Engineer: The target is a WYL domain-containing protein from Aeromonas.

Target sequence: MDVLAAICRAIHTKHPVAIRYHSMSSGKSERVIVPFTLIDTGLRWHVRDFDRKSSEFRDFVIMRIEALTLLDEDLKANERPDKDIQWTASLS

Starting binder: MSAIERLREKAEDVLRNGDSEVKVETADGVELTMRREGNAVYFSLGGKVILVLKLDPEEPVSEEDERRLEVMLDLFARLVEEEEAQ

Backbone model:
């Protein structure tokens, strides 16, 4: 609940989020994401976001997020959800 | 009755009826929307979708789905509570 609540708040307040993420292939990494939507798929929770590390829109598994800090920064134009064509089409 | 309580009262109807939508406003004028479209329930705050509950298209709505919806509503309620405390 704590990670979910924090990400939900970041989405609503439009803040980037610094996270530590556990990748199965590369282990722990730190990245900044710009989250848009939380999804319960019935199997697990995901967040859809713009990942500043890879400069791509991605889904991350909530269970793999350990540390979370909201950043007091503005979003860039290329990080907005309307630039995520695949996700935007699935919402309509 | 609070905006969240009004959403909770309609939750079962939205979960079980395709293409249904409930809109309510908080005391501060913030619009909350709970909408089922196809096999997903979408939660919007201030016109922006922030939560999605995906349903299994091959199964009828179950007690587990009702519990998943309760979790969504609890999360939504906490966000609205924090907004109102500002």
């Amino acid at each position: 609940m704590d990670v979910l609540a924090a990400i939900c708040r970041a989405i609503h307040t439009k803040h980037p989020v610094a996270i530590r993420y556990h990748s199965m292939s590369s282990g722990k990494s730190e990245r900044v994401i710009v989250p848009f939507t939380l999804i319960d798929t019935g199997l697990r929770w995901h967040v859809r976001d713009f990942d500043r590390k890879s400069s791509e829109f991605r889904d991350f598994v909530i269970m793999r997020i350990e540390a979370l800090t909201l950043l007091d920064e503005d979003l860039k134009a290329n990080e907005r959800p309307d630039k995520d064509i695949q996700w935007t089409a699935s919402l309509s | 009755m609070s905006a969240i309580e009004r959403l909770r009262e309609k939750a079962e109807d939205v979960l079980r009826n395709g293409d249904s939508e409930v809109k309510v406003e908080t005391a501060d004028g913030v619009e909350l929307t709970m909408r089922r479209e196809g096999n997903a329930v979408y939660f919007s705050l201030g016109g922006k979708v922030i939560l999605v509950l995906k349903l299994d298209p091959e199964e009828p709505v179950s007690e587990e789905d009702e519990r998943r919806l309760e979790v969504m509503l609890d999360l939504f309620a906490r966000l609205v509570e924090e907004e109102e405390a500002q």

Analyst: Every structure here, and every gain, loss or tie, is computed rather than measured.

Engineer: What do V52A and L53K, in the binder's fourth strand, do?

Analyst: The variant is expected to bind about as well as the start, which remains the baseline. Ala52 keeps the backbone hydrogen bonds to target Leu38 and Asp40 but loses valine's packing on Ile39. Lys53 adds a salt bridge to target Asp40, so loss and gain may cancel.

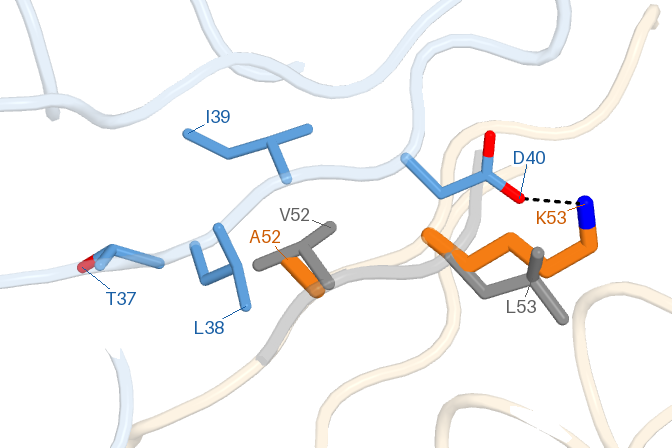
V52A and L53K near target Leu38, Ile39 and Asp40, with old side chains gray, new ones orange and target residues blue. Throughout, dashed lines are the polar contacts of just the one model drawn; some don't hold up in repeat predictions, and the text doesn't count them.

Engineer: How about L51F in that strand, with E83L in the second helix?

Analyst: Predicted binding is essentially unchanged, and neither swap is kept. The larger Phe51 reaches target Cys8 as well as Leu38. Leu83 still rests against target His12 but cannot form glutamate's hydrogen bond to it.

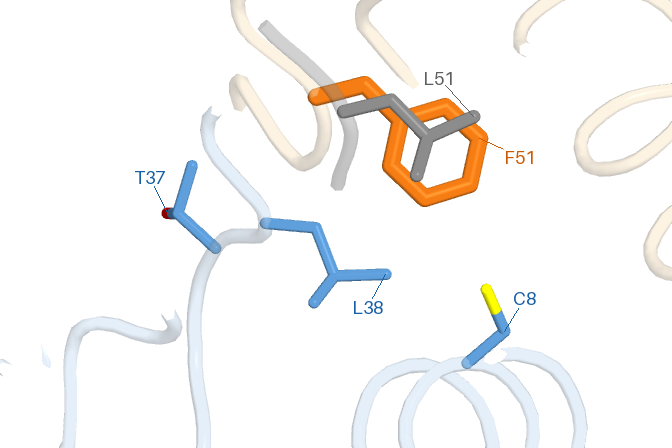
L51F beside target Cys8, Thr37 and Leu38.

Engineer: And K54E in the fourth strand, with L79A in the second helix?

Analyst: This is expected to be a stronger binder and becomes the baseline. Both positions keep their target partners: Ile39, Asp40 and Thr41 for Glu54, and His12 for Ala79. Binder Glu82 now hydrogen-bonds to His12 in place of Glu83. The smaller alanine may make room for that, though neither swap can be credited alone.

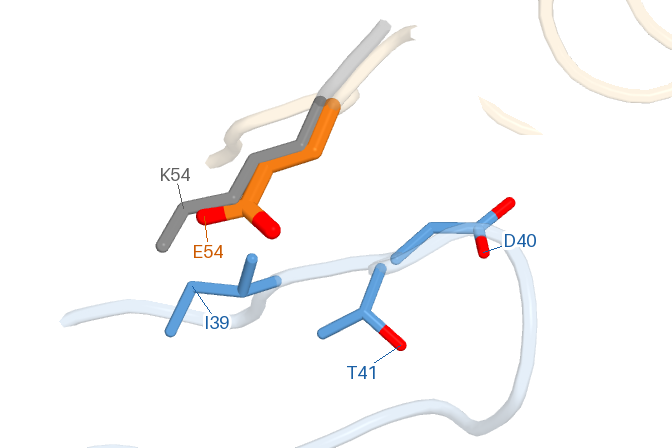
K54E alongside target Ile39, Asp40 and Thr41.

Engineer: The next round pairs L53I in the strand with E83V in the helix. What happens?

Analyst: The expectation is a stronger binder, so both swaps carry forward. Ile53 has less contact with target Asp40 than leucine, while Val83 settles against target His12, which Glu83 only grazes in the baseline. Binder Leu75 also picks up target Cys8. A closer fit of the helix could explain the gain.

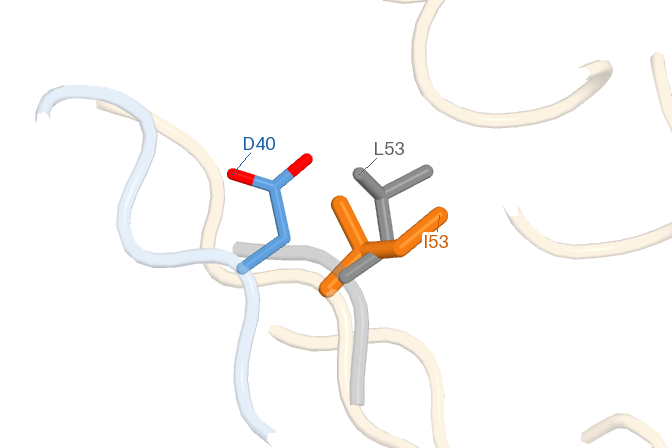
L53I next to target Asp40.

Engineer: What about R68Q and L75E, both in the second helix?

Analyst: A far weaker binder is expected, with no reliable bound arrangement to inspect. In the baseline, Arg68 forms a salt bridge and a hydrogen bond with target Asp40, and Leu75 lies against target Leu4, Ala5, Cys8 and Trp45. Removing a charge pair and putting a carboxylate on a nonpolar patch could both be costly.

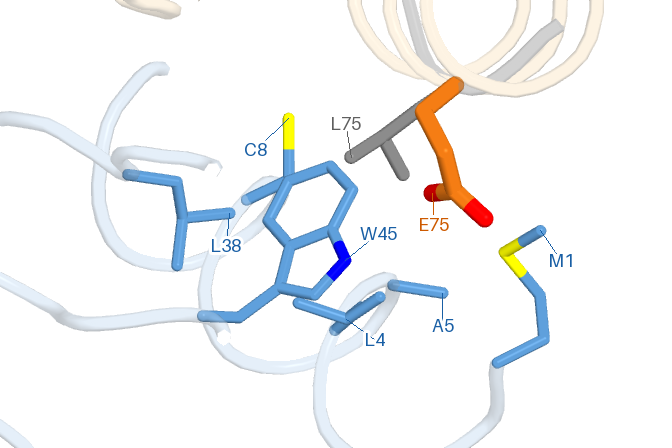
L75E laid onto the earlier design's pose, near target Leu4, Ala5, Cys8 and Trp45.

Engineer: Back in the fourth strand, how do K48S and L51I fare?

Analyst: They are expected to give a weaker binder. Neither lysine nor serine at 48 holds a steady target contact. Leu51 packs against target Leu38, whereas Ile51 only brushes Cys8, Thr37 and Leu38. Isoleucine branches closer to the backbone, which may suit this space less well.

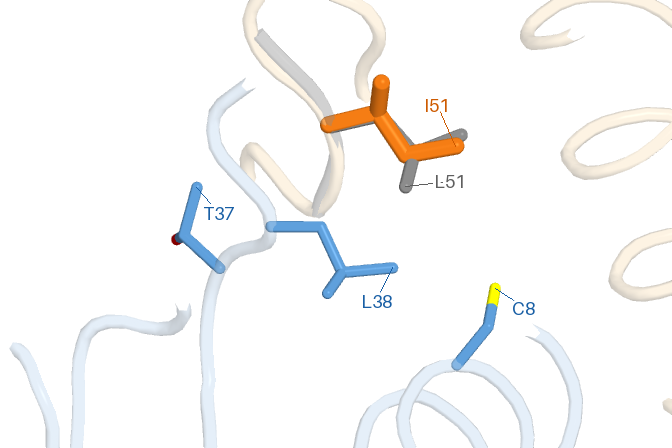
L51I with target Cys8, Thr37 and Leu38.

Engineer: Suppose the second helix takes L75F and E82D.

Analyst: That design is expected to be a weaker binder. Phe75 touches the same four target residues as leucine. The shorter Asp82 keeps the salt bridge to target Arg9 and the hydrogen bond to His12 but stops packing against Arg9, and binder Arg78 loses target Ala5. The helix may sit less snugly.

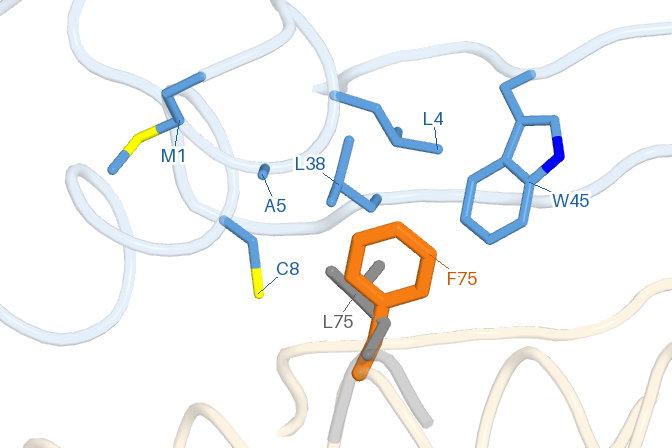
L75F among target Leu4, Ala5, Cys8 and Trp45.

Engineer: What comes of A79S and E82L in the same helix?

Analyst: The pair is expected to make a much weaker binder. Ser79 touches target His12 as alanine does. Leu82 still lies against target Arg9 and His12, but without a carboxylate it forms neither the salt bridge nor the hydrogen bond. This suggests that packing alone is a poor match for these polar residues.

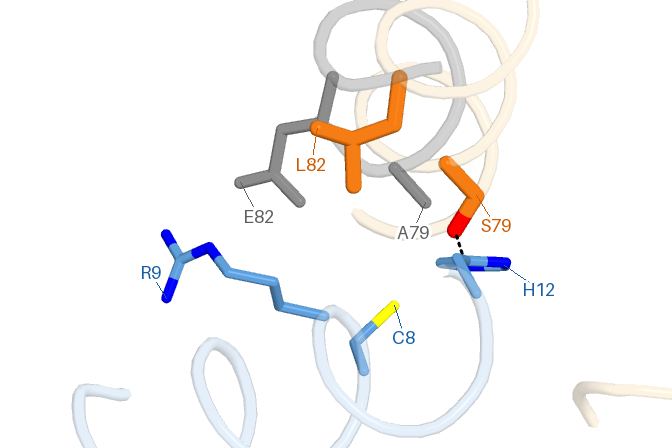
E82L and A79S near target Cys8, Arg9 and His12.

Engineer: And L45Y in the third strand, with E54S in the fourth?

Analyst: Expect a far weaker binder than the baseline. Tyr45 keeps leucine's contact with target His12. Ser54 retains the backbone bond to target Asp40 and the packing on Thr41, but no longer reaches Ile39. The binder's helix also loses contacts with target Ala5 and Cys8 and its hydrogen bond to His12, so the damage may spread beyond the swaps.

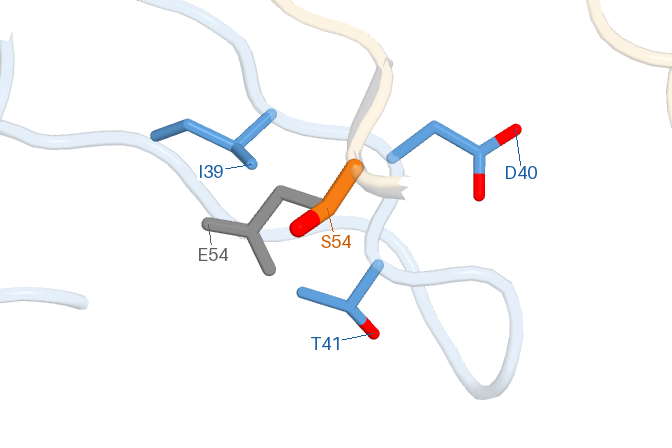
E54S beside target Ile39, Asp40 and Thr41.

Engineer: How does L45I do alongside R78M in the second helix?

Analyst: It is expected to be a much weaker binder. Ile45 hardly reaches target His12 and Met78 hardly reaches target Ala5, where both old side chains pack. Replacing Arg78 removes a positive charge close to target Arg9, but any relief appears to be outweighed.

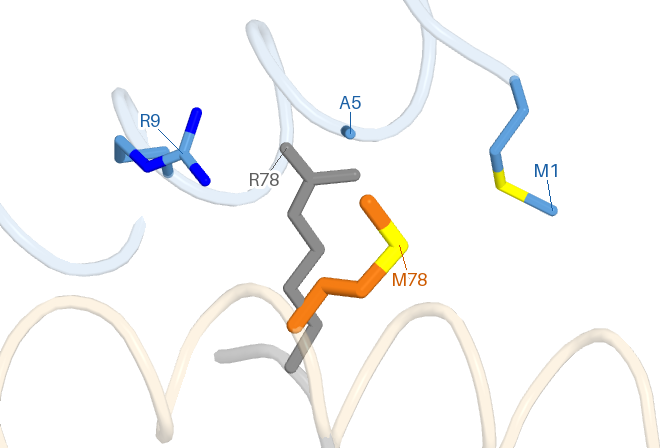
R78M near target Met1, Ala5 and Arg9.

Engineer: This round combines E54D in the strand with M72V and E82N in the helix. What is the result?

Analyst: A far weaker binder is predicted. All three side chains get shorter: Asp54 loses target Ile39, Val72 only skims target Trp45, and Asn82 has no steady hold on target Arg9 or His12. New contacts elsewhere, including a salt bridge from binder Arg78 to target Asp2, apparently cannot compensate.

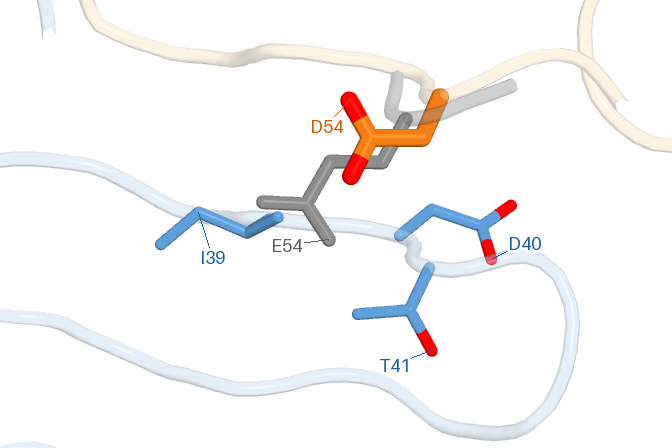
E54D with target Ile39, Asp40 and Thr41.

Engineer: What about V49W and L51W in the fourth strand?

Analyst: This is expected to be a much weaker binder, and its position on the target is uncertain. In the baseline, Val49 makes a backbone hydrogen bond to target Thr37 and touches Trp87, while Leu51 meets target Leu38. Two bulky indole rings may keep the strand from lying alongside the target.

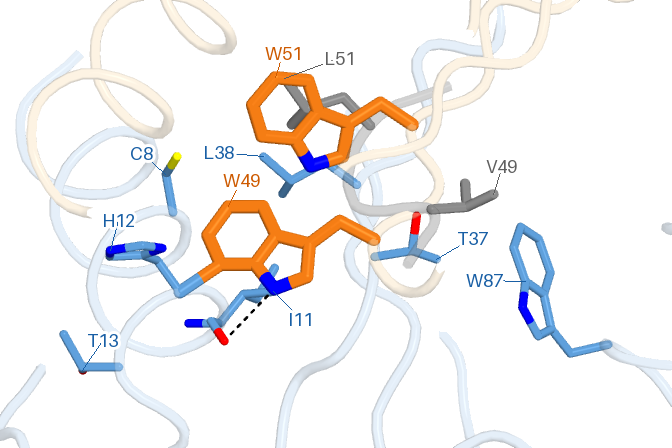
V49W and L51W near target Cys8, Thr37, Leu38 and Trp87.

Engineer: And V49I and V52K in that strand, plus E58N in a loop?

Analyst: Together they are expected to give a stronger binder, the new baseline. Ile49 loses the bond to target Thr37 but packs against Leu91 as well as Trp87. Lys52 keeps valine's backbone bonds and contact with target Ile39, and adds Trp87, plausibly through its long hydrocarbon stem. Position 58 has no steady target contact either way. The wider packing may explain the gain, but no swap is isolated.

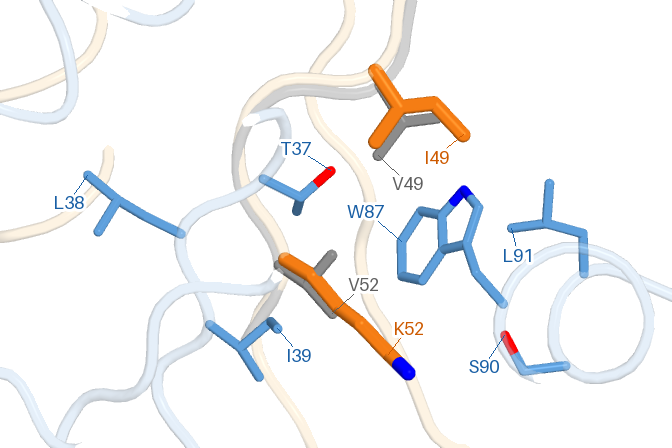
V52K and V49I beside target Ile39, Trp87 and Leu91.

Engineer: What follows from L51Y in the strand and A79W in the helix?

Analyst: The expected result is a far weaker binder, without a dependable model of the complex. Baseline Leu51 packs against target Leu38, and Ala79 sits just within reach of target Cys8 and His12. Large rings could crowd this region, though there are no new contacts to confirm it.

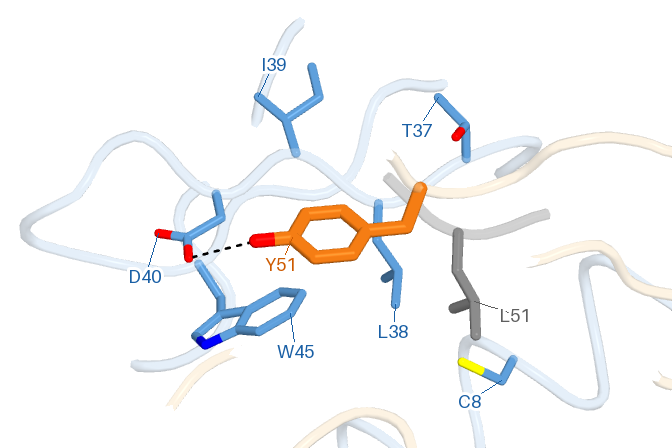
L51Y near target Cys8, Leu38 and Trp45.

Engineer: How about L51F again, now with L75Y and E82N in the helix?

Analyst: This combination is expected to be a weaker binder. Phe51 again adds target Cys8, while Tyr75 trades Cys8 for Leu4 and keeps Trp45. Neutral Asn82 hydrogen-bonds to target His12 but loses Arg9. Since L51F also appears in a round with no net change, the helix swaps seem the likelier cause.

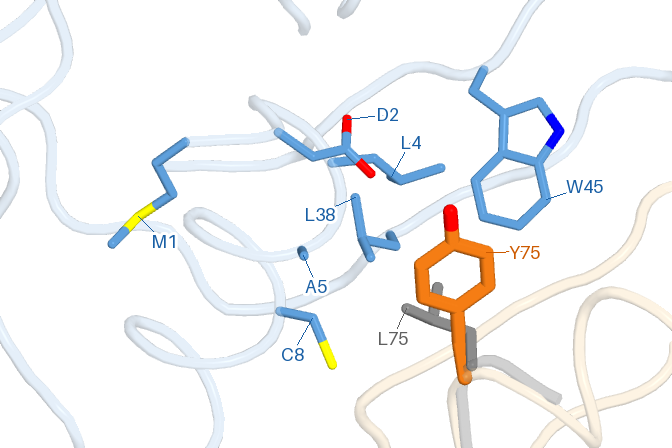
L75Y among target Leu4, Cys8 and Trp45.

Engineer: What do E82M and V83F do near the end of that helix?

Analyst: They are expected to yield a weaker binder. Met82 packs against target Cys8 and Arg9 but gives up the salt bridge and the contacts with His12. Phe83 touches target His12 much as valine does. The missing carboxylate is again a plausible cause.

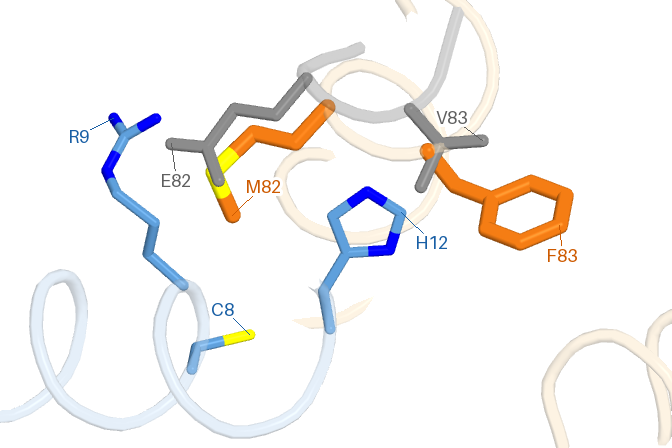
E82M and V83F beside target Cys8, Arg9 and His12.

Engineer: And if V83F comes with K52F in the fourth strand?

Analyst: Then a much weaker binder is expected. Phe52 keeps lysine's contacts and adds target Leu91, but binder Tyr42 loses Leu91 and binder Ile49 loses target Trp87. Phe83 still meets target His12. The ring at 52 may win its contact by displacing its neighbours.

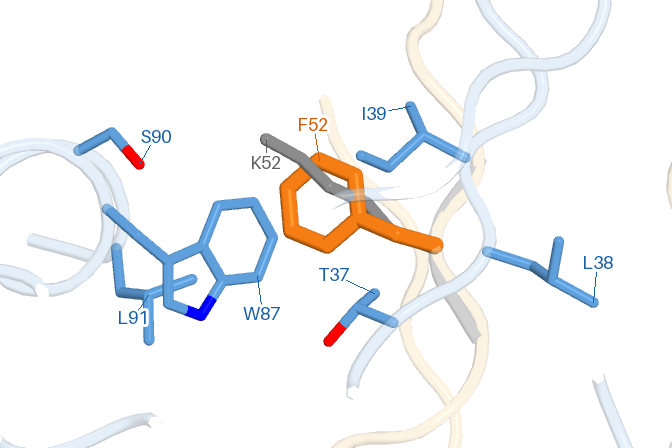
K52F near target Ile39, Trp87 and Leu91.

Engineer: What about R78W and E82T in the second helix?

Analyst: That variant is expected to be a weaker binder. Trp78 rests on target Ala5 as arginine does, gaining no new partner. Thr82 still touches target His12 but loses the hydrogen bond and all contact with Arg9, probably because it is short and uncharged.

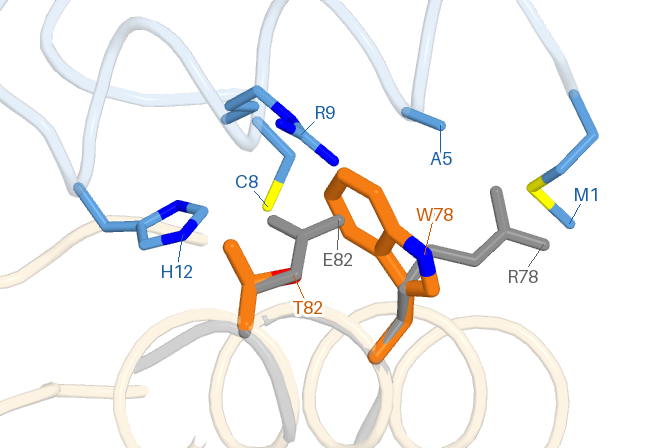
E82T and R78W with target Ala5, Arg9 and His12.

Engineer: Which design is best overall?

Analyst: The one carrying V49I, V52K, L53I, K54E, E58N, L79A and E83V. It is expected to be a far stronger binder than the start, and its interface is predicted with confidence.

Final binder: MSAIERLREKAEDVLRNGDSEVKVETADGVELTMRREGNAVYFSLGGKIILKIELDPNEPVSEEDERRLEVMLDLFARAVEEVEAQ

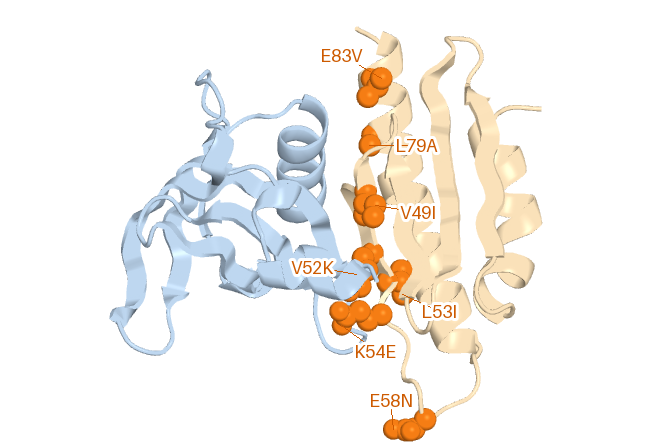
The final complex, with the target pale blue, the binder pale orange and side chains that differ from the start as orange spheres.

Engineer: So what does this target want from a binder?

Analyst: The predictions favor a strand that pairs its backbone with target Leu38 and Asp40 through binder positions 50, 52 and 54. Along it they prefer medium aliphatic side chains at 49 to 51, and long, flexible ones such as Lys52 and Glu54 that reach target Ile39. Binder Tyr42, Ile49 and Lys52 together cover target Trp87 and Leu91.

On the helix, the favored design sets Arg68 against target Asp40, nonpolar Met72 and Leu75 on the patch around target Trp45, and Arg78 on target Ala5. It keeps Ala79 and Val83 compact beside Glu82, which bridges target Arg9 and His12.

Every variant replacing binder Glu82 is predicted to bind more weakly, though always with other swaps present. With the same caution, the predictions argue against a charge at binder position 75, shorter side chains at 54, and crowding positions 49, 52 or 79 with large rings.